# Editing a minibinder against a Fibrobacter glycosyl transferase

The target is a group 1 glycosyl transferase from Fibrobacter sp. UWH4, or possibly one domain of it.

Target sequence: MCSLALNPERKYYTCNEILRSDFFKKEWAVPSNEKFKIVSTISFGLWKGVEVIFQAAKILEEAEFNFEWNVIGITADDEKALYSEKMTSFNRNSSNVKFLGRMDSSRLIDQMMSSNLFVQVSRIENSPNTLCEAMLLGMPIIASYVGGTASMMKDGVDGYMYQEGEPYVLAGLIMDCEKNYAKYVGMGKNARVRASQRHNPQNVAQELKRIYESICLSNGHVNDTRV

Starting binder sequence: MAKKKKRSKKLRKKLIKLIPEMYVKLREYKRNGEDEEAKELKAILKALKKQVKDDDKLDREFFDELLEQYLRVKEAYKEKQKRKKR

Predicted starting complex, target first:
Amino acid sequence: MCSLALNPERKYYTCNEILRSDFFKKEWAVPSNEKFKIVSTISFGLWKGVEVIFQAAKILEEAEFNFEWNVIGITADDEKALYSEKMTSFNRNSSNVKFLGRMDSSRLIDQMMSSNLFVQVSRIENSPNTLCEAMLLGMPIIASYVGGTASMMKDGVDGYMYQEGEPYVLAGLIMDCEKNYAKYVGMGKNARVRASQRHNPQNVAQELKRIYESICLSNGHVNDTRV
Amino acid sequence: MAKKKKRSKKLRKKLIKLIPEMYVKLREYKRNGEDEEAKELKAILKALKKQVKDDDKLDREFFDELLEQYLRVKEAYKEKQKRKKR
């Protein structure tokens, strides 16, 4: 839980999360894949993520785009997949979209390292770490344009963002990524620099110290009067 | 009959691939503040989506006209970006 909701007066603070150490040790490189390989994660409780995948995948299949989209976090029998199939008429058992279930960090890293592209499809509150981990690896990224995402990456610099409800944009960005891959690989390198600086444990500790010092200076008299 | 259906299917596939590309361009034009090109591209997109919806009524001449218009919009955008760079 973020303690930003406890800002007592008139200031909001952000505090970057400490990411899993295994992600700092790896650097993504262009994989050798026959199909264009996409990876996404689905957090518990987020229904819209799978629907987004199915909407874009439907367009990609109609365009005869040669892809494999690996979905981590749920299986094809999950309620979210069943509901999304009903809402989109996309076959949840399509050979192009694979539900791989939950994975530990080691297996997740292997999936991301073997993938051409990370697509973030869910709202940030339950999976912001995975976007930041993809940035830290330095892989190509297409991310949902929601409030938290805009604070994590810069559109057109670290990757591209899309709005929920724009499946043609998402499908178009995926196909653009395959066609203009060097551009997206370059943006992934930018993302790695940003994430490495932002999530460095020393920088995070210093930011926490700065936040506590700001609160103490602002609330010094308030704390005294509370007693 | 088979020849007409095969030609219509081939044109439809071109439209399905083109529409996502055009949405990516529209996003770029809006992001870079090129409102005239964005409005023109929106109109082309609307016309193309209508063509895809009416599968049996694909008009090759109309599609070629929309494609030419699209190419002109792309060139106008490129020229505006060149002037901004110096």

Every structure and binding outcome here is a prediction from a modeled interface, not a measurement.

## Helix 1 and the target surface around Tyr168

The outcome of Ile16Lys + Pro20Trp is a predicted loss of binding relative to the starting binder, our first reference. Both positions lie in the binder's first helix, where Ile16 rests against target Glu62 and Pro20 against target Tyr168 and Met175. The edited binder cannot be placed with confidence, so its contacts are unknown. Tryptophan may be too bulky here, or lysine a poor substitute for a nonpolar side chain, but the pair does not separate these possibilities. The reference stays.

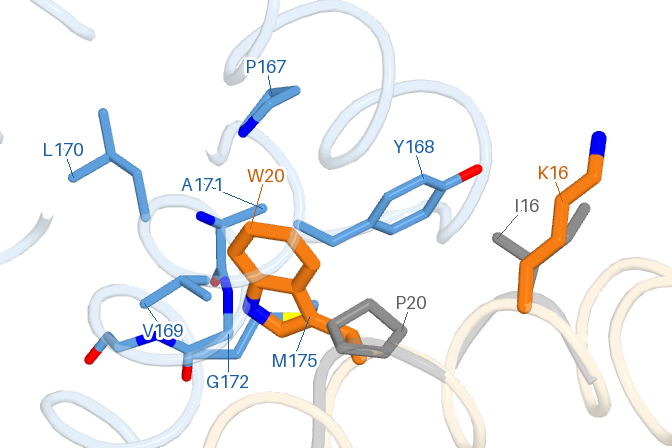
Ile16Lys + Pro20Trp overlaid on the reference pose near target Tyr168, Gly172 and Met175, with old side chains in gray, new ones in orange and target residues in blue. Here and below, any dashes link polar atoms that lie close in one sampled model; the discussion ignores those that don't recur across predictions.

Pro20Leu alone, compared with the reference, produces much tighter predicted binding. Where proline meets target Tyr168 and Met175, leucine reaches Ile59, Tyr168, Ala171 and Gly172. Alanine and glycine leave room on a helix surface, and leucine plausibly fills that nonpolar hollow. Replacing proline also restores a backbone NH, which may steady the binder's helix. This design becomes the reference.

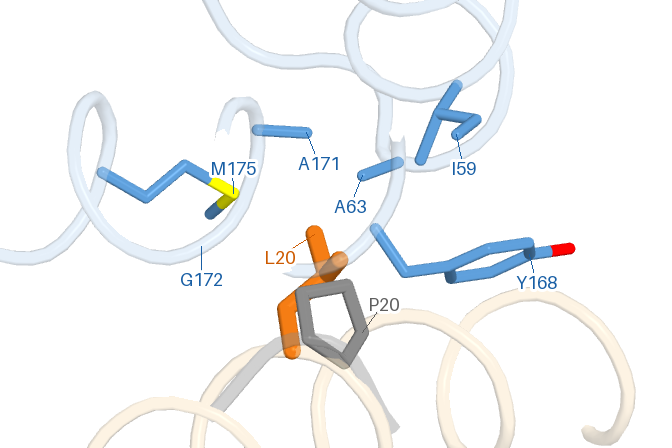
Pro20Leu among target Ile59, Tyr168, Ala171, Gly172 and Met175.

For Lys17Arg, the predicted effect on binding is favorable. Lysine simply lies against target Ala63. Arginine keeps that contact, extends to Met175 and forms hydrogen bonds with the target backbone at Ala63 and Glu64. The charge is unchanged, so the gain probably comes from the reach of the guanidinium group and its ability to donate hydrogen bonds to exposed carbonyls. Arg17 is carried forward.

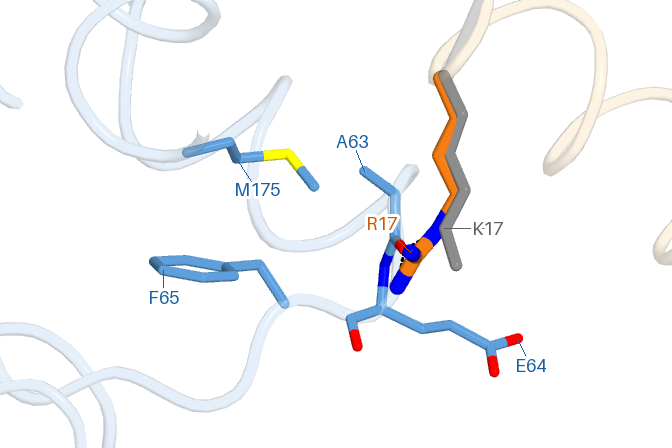
Lys17Arg beside target Ala63, Glu64 and Met175.

The outcome of Ile19Asp + Leu20Ile is a large loss of predicted binding. In the reference, binder Ile19 leans on target Tyr168, while Leu20 fills the hollow and now also touches Met175. The edited design has no reliable docking arrangement. Aspartate puts a charge where a hydrocarbon covered an aromatic ring, and isoleucine reshapes the neighboring contact. Either could contribute, and neither is kept.

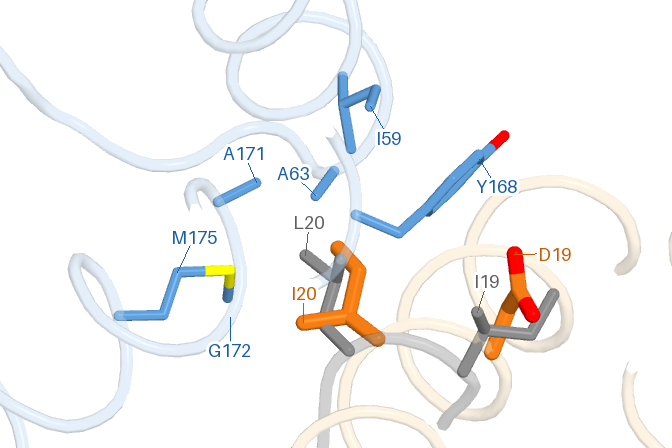
Ile19Asp + Leu20Ile near target Ile59, Tyr168 and Met175.

Against the same reference, Lys9Leu + Ile16Ala gives looser predicted binding. Binder Lys9 only grazes target Glu64, and leucine makes no lasting contact. Ala16 still touches target Ala63, as isoleucine does, but with much less surface. Thinner packing and the removal of a positive charge near a glutamate are both plausible costs. The reference is unchanged.

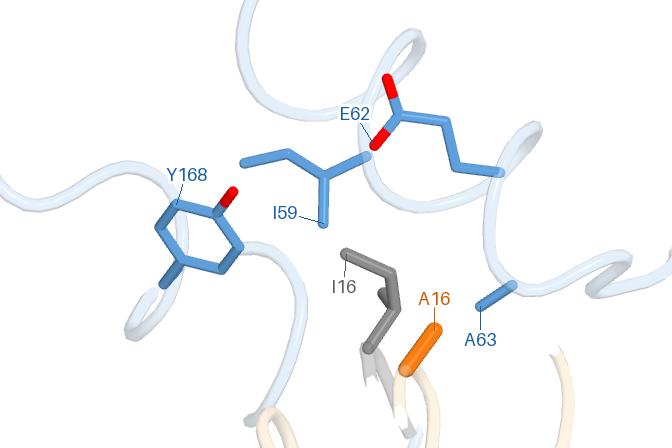
Ile16Ala facing target Ile59, Glu62 and Ala63.

## From the Glu62 patch to the Asp155 loop

The predicted call on Lys9Arg + Arg27Leu is favorable. Binder position 9 brushes target Glu64 with either side chain. At position 27, arginine forms a salt bridge with target Asp155, hydrogen bonds to the Met161 backbone and lies against Tyr160 and Leu173. Leucine gives up the polar interactions and settles against Val169 and Leu173.

A salt bridge is therefore not automatically worth preserving, perhaps because charged groups pay a price to shed water. Binder Arg31 also pairs with target Asp155 in the resulting design. Neither edit is tested alone, and both enter the reference.

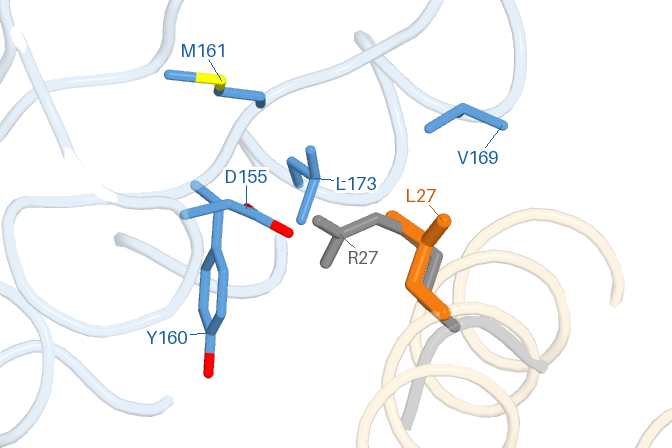
Arg27Leu near target Asp155, Tyr160, Val169 and Leu173.

The outcome of Ile16Val + Tyr23Gln is no real change in predicted binding. Valine touches target Glu62 and Ala63, just as isoleucine does in this reference, and glutamine takes over tyrosine's contacts with target Tyr168 and Val169. This suggests that binder position 16 tolerates a slightly smaller nonpolar residue and that position 23 does not need a ring. With nothing gained, the reference stays.

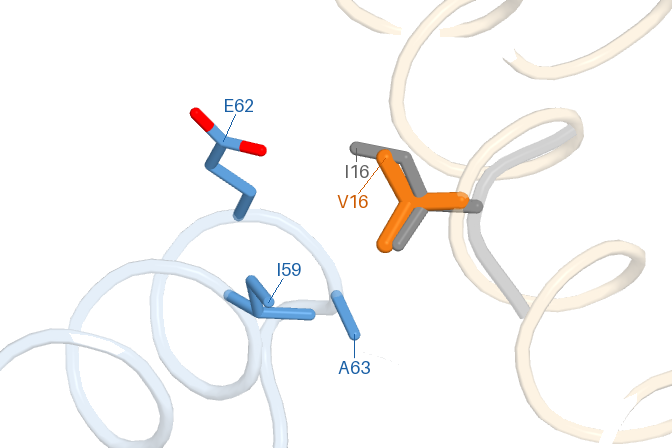
Ile16Val beside target Ile59, Glu62 and Ala63.

Compared with the reference, Leu27Tyr + Arg31His produces far looser modeled binding. Tyr27 leaves leucine's partners, target Val169 and Leu173, to lie against Tyr160 and hydrogen bond with Asp155 and the Met161 backbone. His31 also hydrogen bonds to target Asp155, but loses arginine's salt bridge and its contacts with Gly156 and Tyr160. A shorter, mostly neutral histidine may be a poor partner for the aspartate, although tyrosine could share the blame. New hydrogen bonds do not rescue the design, and both edits are dropped.

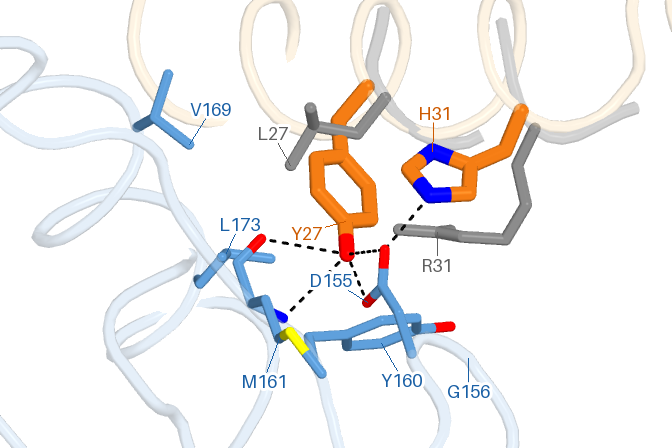
Leu27Tyr + Arg31His around target Asp155, Gly156, Tyr160 and Met161.

Tyr23Glu + Leu27Gly comes out as favorable in the prediction. Glu23 keeps tyrosine's contacts with target Tyr168 and Val169, presumably through the hydrocarbon part of its side chain. Gly27 gives up leucine's contacts with Val169 and Leu173 and makes no stable ones of its own. Elsewhere, binder Arg31 sits more closely against target Asp155, while binder Arg17 loses its hydrogen bond to the Glu64 backbone.

The contacts do not readily explain the gain. Less bulk may let the helix settle differently, but that is an inference, and neither edit can take the credit alone. The pair is carried into the new reference.

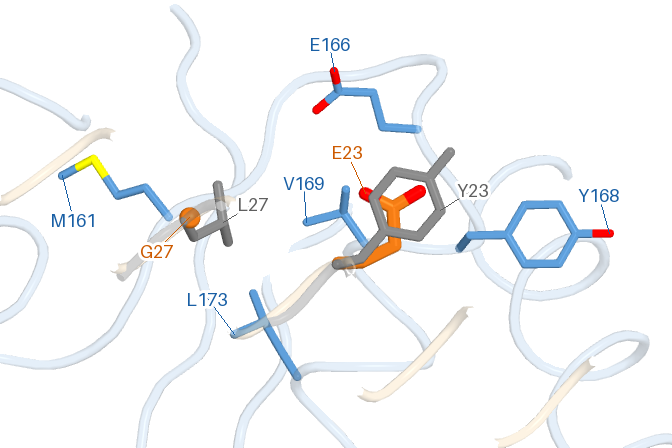
Tyr23Glu + Leu27Gly near target Tyr168, Val169 and Leu173.

## The rim of the interface and the Glu64 loop

Lys50Gly results in no real change in predicted binding. The position is in the binder's second helix, and neither residue makes a sustained contact with the target. Glycine tends to weaken helices, but no cost shows in this comparison. The reference keeps Lys50.

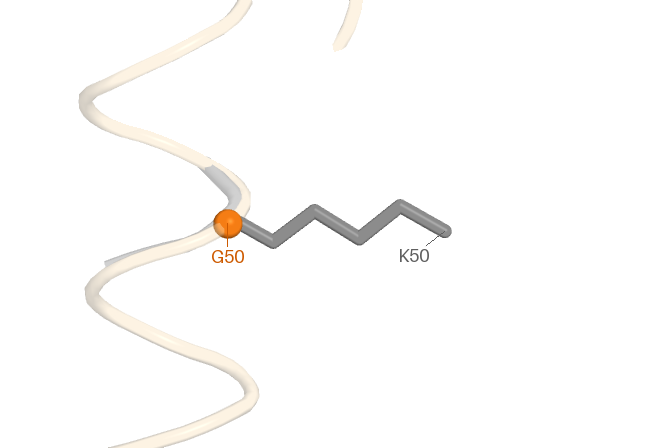
Lys50Gly, with no target residue close enough to be drawn.

Set beside the reference, Lys13Arg + Tyr29Met produces equivalent predicted binding. Like lysine, Arg13 lies along target Ala63 and Glu64 and forms a salt bridge with Glu64. Binder position 29 stays clear of the target with either residue. Binder Arg17 regains its hydrogen bond to the target's Glu64 backbone, with no evident benefit, and the edits are not adopted.

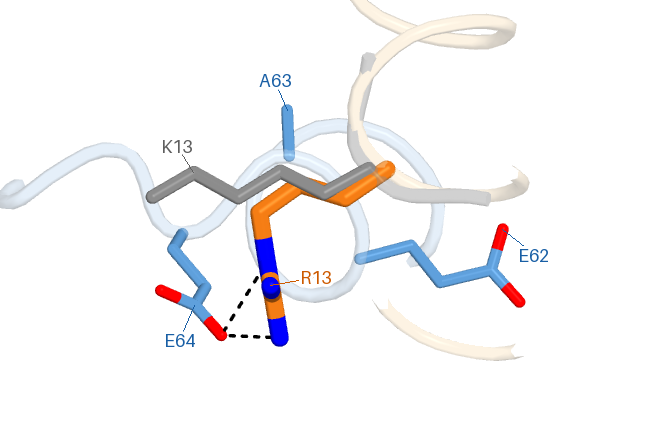
Lys13Arg next to target Glu62, Ala63 and Glu64.

For Lys13Arg on its own, the predicted call is neutral. Arginine again touches target Ala63 and Glu64, and binder Arg17 again recovers its backbone hydrogen bond, but this time the salt bridge from position 13 is absent. Similar outcomes with and without the bridge suggest that either long, basic side chain serves here and that its exact geometry matters little. Lys13 remains.

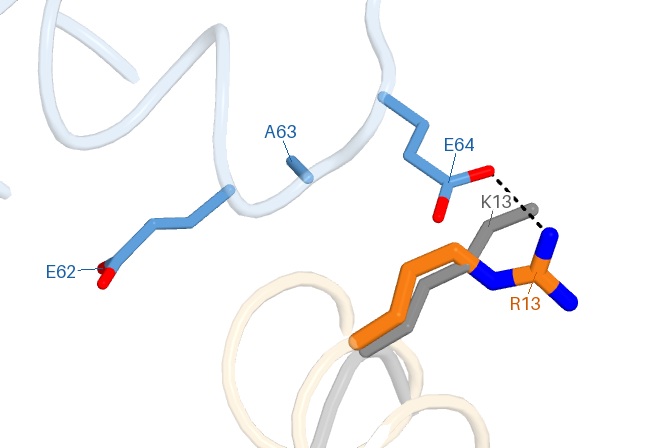
Lys13Arg alone, with target Glu62, Ala63 and Glu64.

The outcome of Lys30Arg is essentially unchanged predicted binding. Although it sits next to binder Arg31, position 30 engages the target with neither side chain. The same swap helps at position 17, where arginine has target backbone within reach, but here it finds no partner. The reference stands.

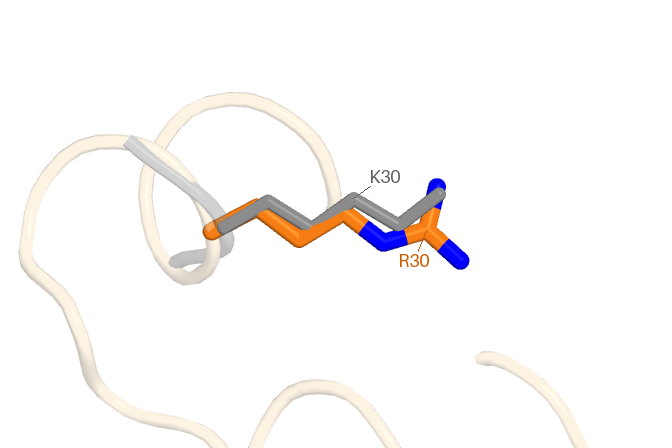
Lys30Arg, with no target residue within drawing distance.

## The Gly172 hollow and the surfaces beside it

Arg17His + Leu20Thr, compared with the reference, gives equivalent modeled binding. His17 preserves the contact and backbone hydrogen bond with target Ala63 but no longer reaches Met175. Thr20 retains target Tyr168, Ala171, Gly172 and Met175 while losing Ile59. Meanwhile, binder Ile16 picks up a contact with target Tyr168 and binder Lys49 loses one.

The hollow thus appears to accept a smaller residue in this setting. Threonine branches at the same carbon as isoleucine, so branching alone is unlikely to explain the earlier result for Ile19Asp + Leu20Ile. Arg17 and Leu20 stay in the reference.

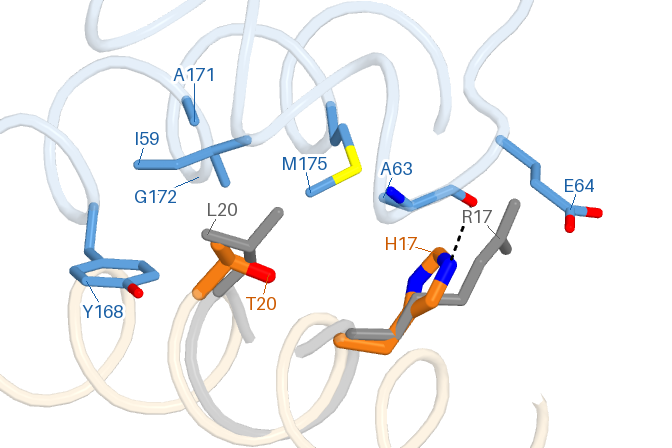
Arg17His + Leu20Thr near target Ile59, Ala63, Tyr168, Gly172 and Met175.

For Ile16Ser + Arg31Tyr, the prediction is strongly unfavorable. In the reference, binder Ile16 touches target Ala63, while Arg31 lies against Asp155 and Tyr160 and forms a salt bridge with Asp155. No trustworthy bound arrangement emerges after the edits. Serine removes nonpolar surface and tyrosine removes the charge, so the design may be weakened at both ends of the contact helix. This fits the earlier losses involving these positions, though it isolates neither. Both edits are discarded.

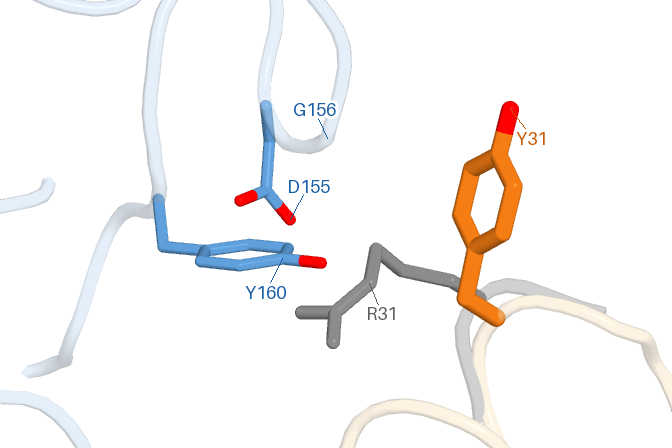
Arg31Tyr overlaid on the reference pose beside target Asp155, Gly156 and Tyr160.

The outcome of Glu23Ile is a loss of predicted binding. Isoleucine touches the same target residues as glutamate, Tyr168 and Val169. Elsewhere, binder Arg31 loses its close fit against target Asp155 and binder Lys49 loses target Tyr168, while Arg17 regains its hydrogen bond to the Glu64 backbone. Tyrosine, glutamine and glutamate all have polar tips and are unbranched near the backbone, so isoleucine may fit less well and nudge the binder aside. Nonpolar neighbors do not guarantee that a more hydrophobic residue helps, and Glu23 stays.

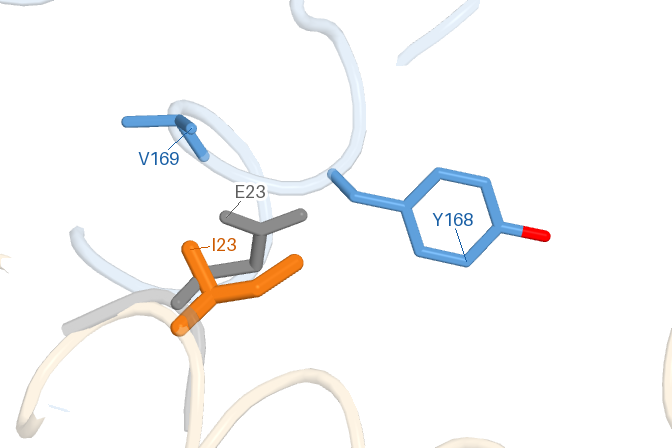
Glu23Ile against target Tyr168 and Val169.

Relative to the reference, Glu28Asp produces comparable predicted binding. Glutamate has no persistent target contact, and aspartate only skims target Tyr160. Binder Ile16 also slips off target Ala63. The edit preserves the charge at a peripheral position, these shifts have no clear net effect, and it is not kept.

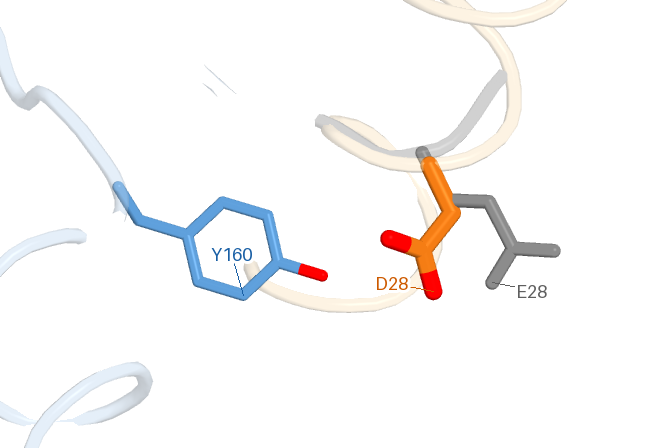
Glu28Asp near target Tyr160.

The predicted call on Asp56Ala is neutral. This binder loop position makes no regular contact with the target before or after the edit. Binder Arg31 loses its close fit against target Asp155 here too, which cautions against blaming that shift alone for the Glu23Ile result. The reference is retained.

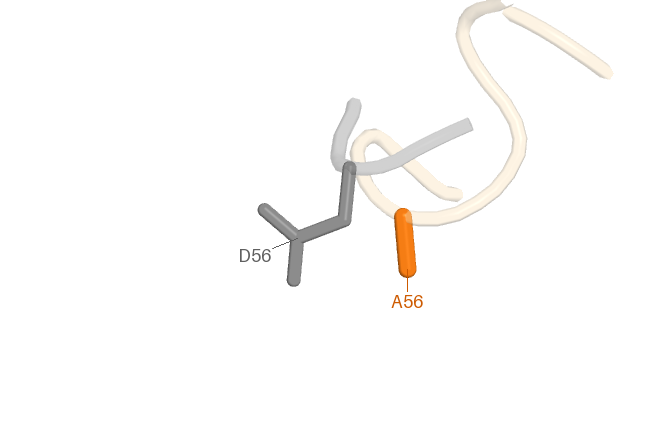
Asp56Ala, with no target residue near enough to be shown.

## What the predictions favor at this interface

The best design overall is the reference established by Tyr23Glu + Leu27Gly. Relative to the start it carries Lys9Arg + Lys17Arg + Pro20Leu + Tyr23Glu + Arg27Gly. Its interface is modeled with confidence, and its predicted binding is far stronger.

Final binder sequence: MAKKKKRSRKLRKKLIRLILEMEVKLGEYKRNGEDEEAKELKAILKALKKQVKDDDKLDREFFDELLEQYLRVKEAYKEKQKRKKR

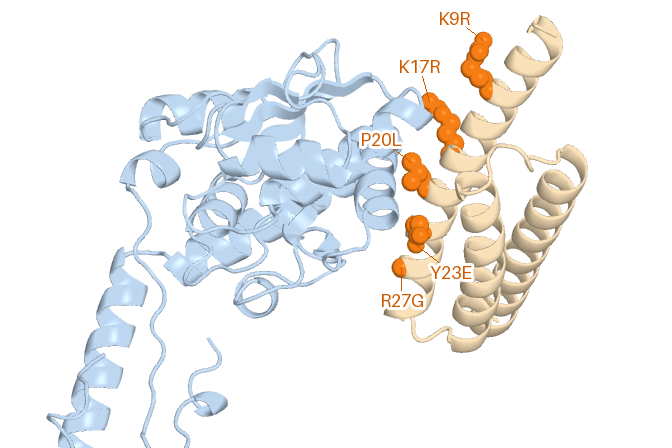
The whole final complex, with the target in pale blue, the binder in pale orange and side chains that differ from the start as orange spheres.

The predictions favor a helix with a nonpolar center and basic residues on either side. At the center, binder Leu20 fills the hollow formed by target Ile59, Tyr168, Ala171, Gly172 and Met175. It gives the largest gain from a single edit, although threonine is tolerated alongside His17. Around it, binder Ile19 and Lys49 touch target Tyr168, Val24 covers Gly172, Leu173 and Asp176, and Ile16 meets Ala63.

On one side, binder Arg12 and Lys13 pair with target Glu62 and Glu64, and position 17 favors a residue that can hydrogen bond to the Ala63 backbone, with arginine outperforming lysine. On the other, binder Arg31 pairs with target Asp155 and rests on Tyr160. Position 23 favors a polar-tipped side chain lying across target Tyr168 and Val169, while position 27 need not touch the target at all.

The predictions argue against proline at binder position 20 and isoleucine at 23. With less certainty, because these edits come in pairs, they also disfavor tryptophan at 20, aspartate at 19, tyrosine at 27, a very small or charged residue at 16, and replacing Arg31. The edits tried away from the contact face, at 29, 30, 50 and 56, offer no predicted benefit.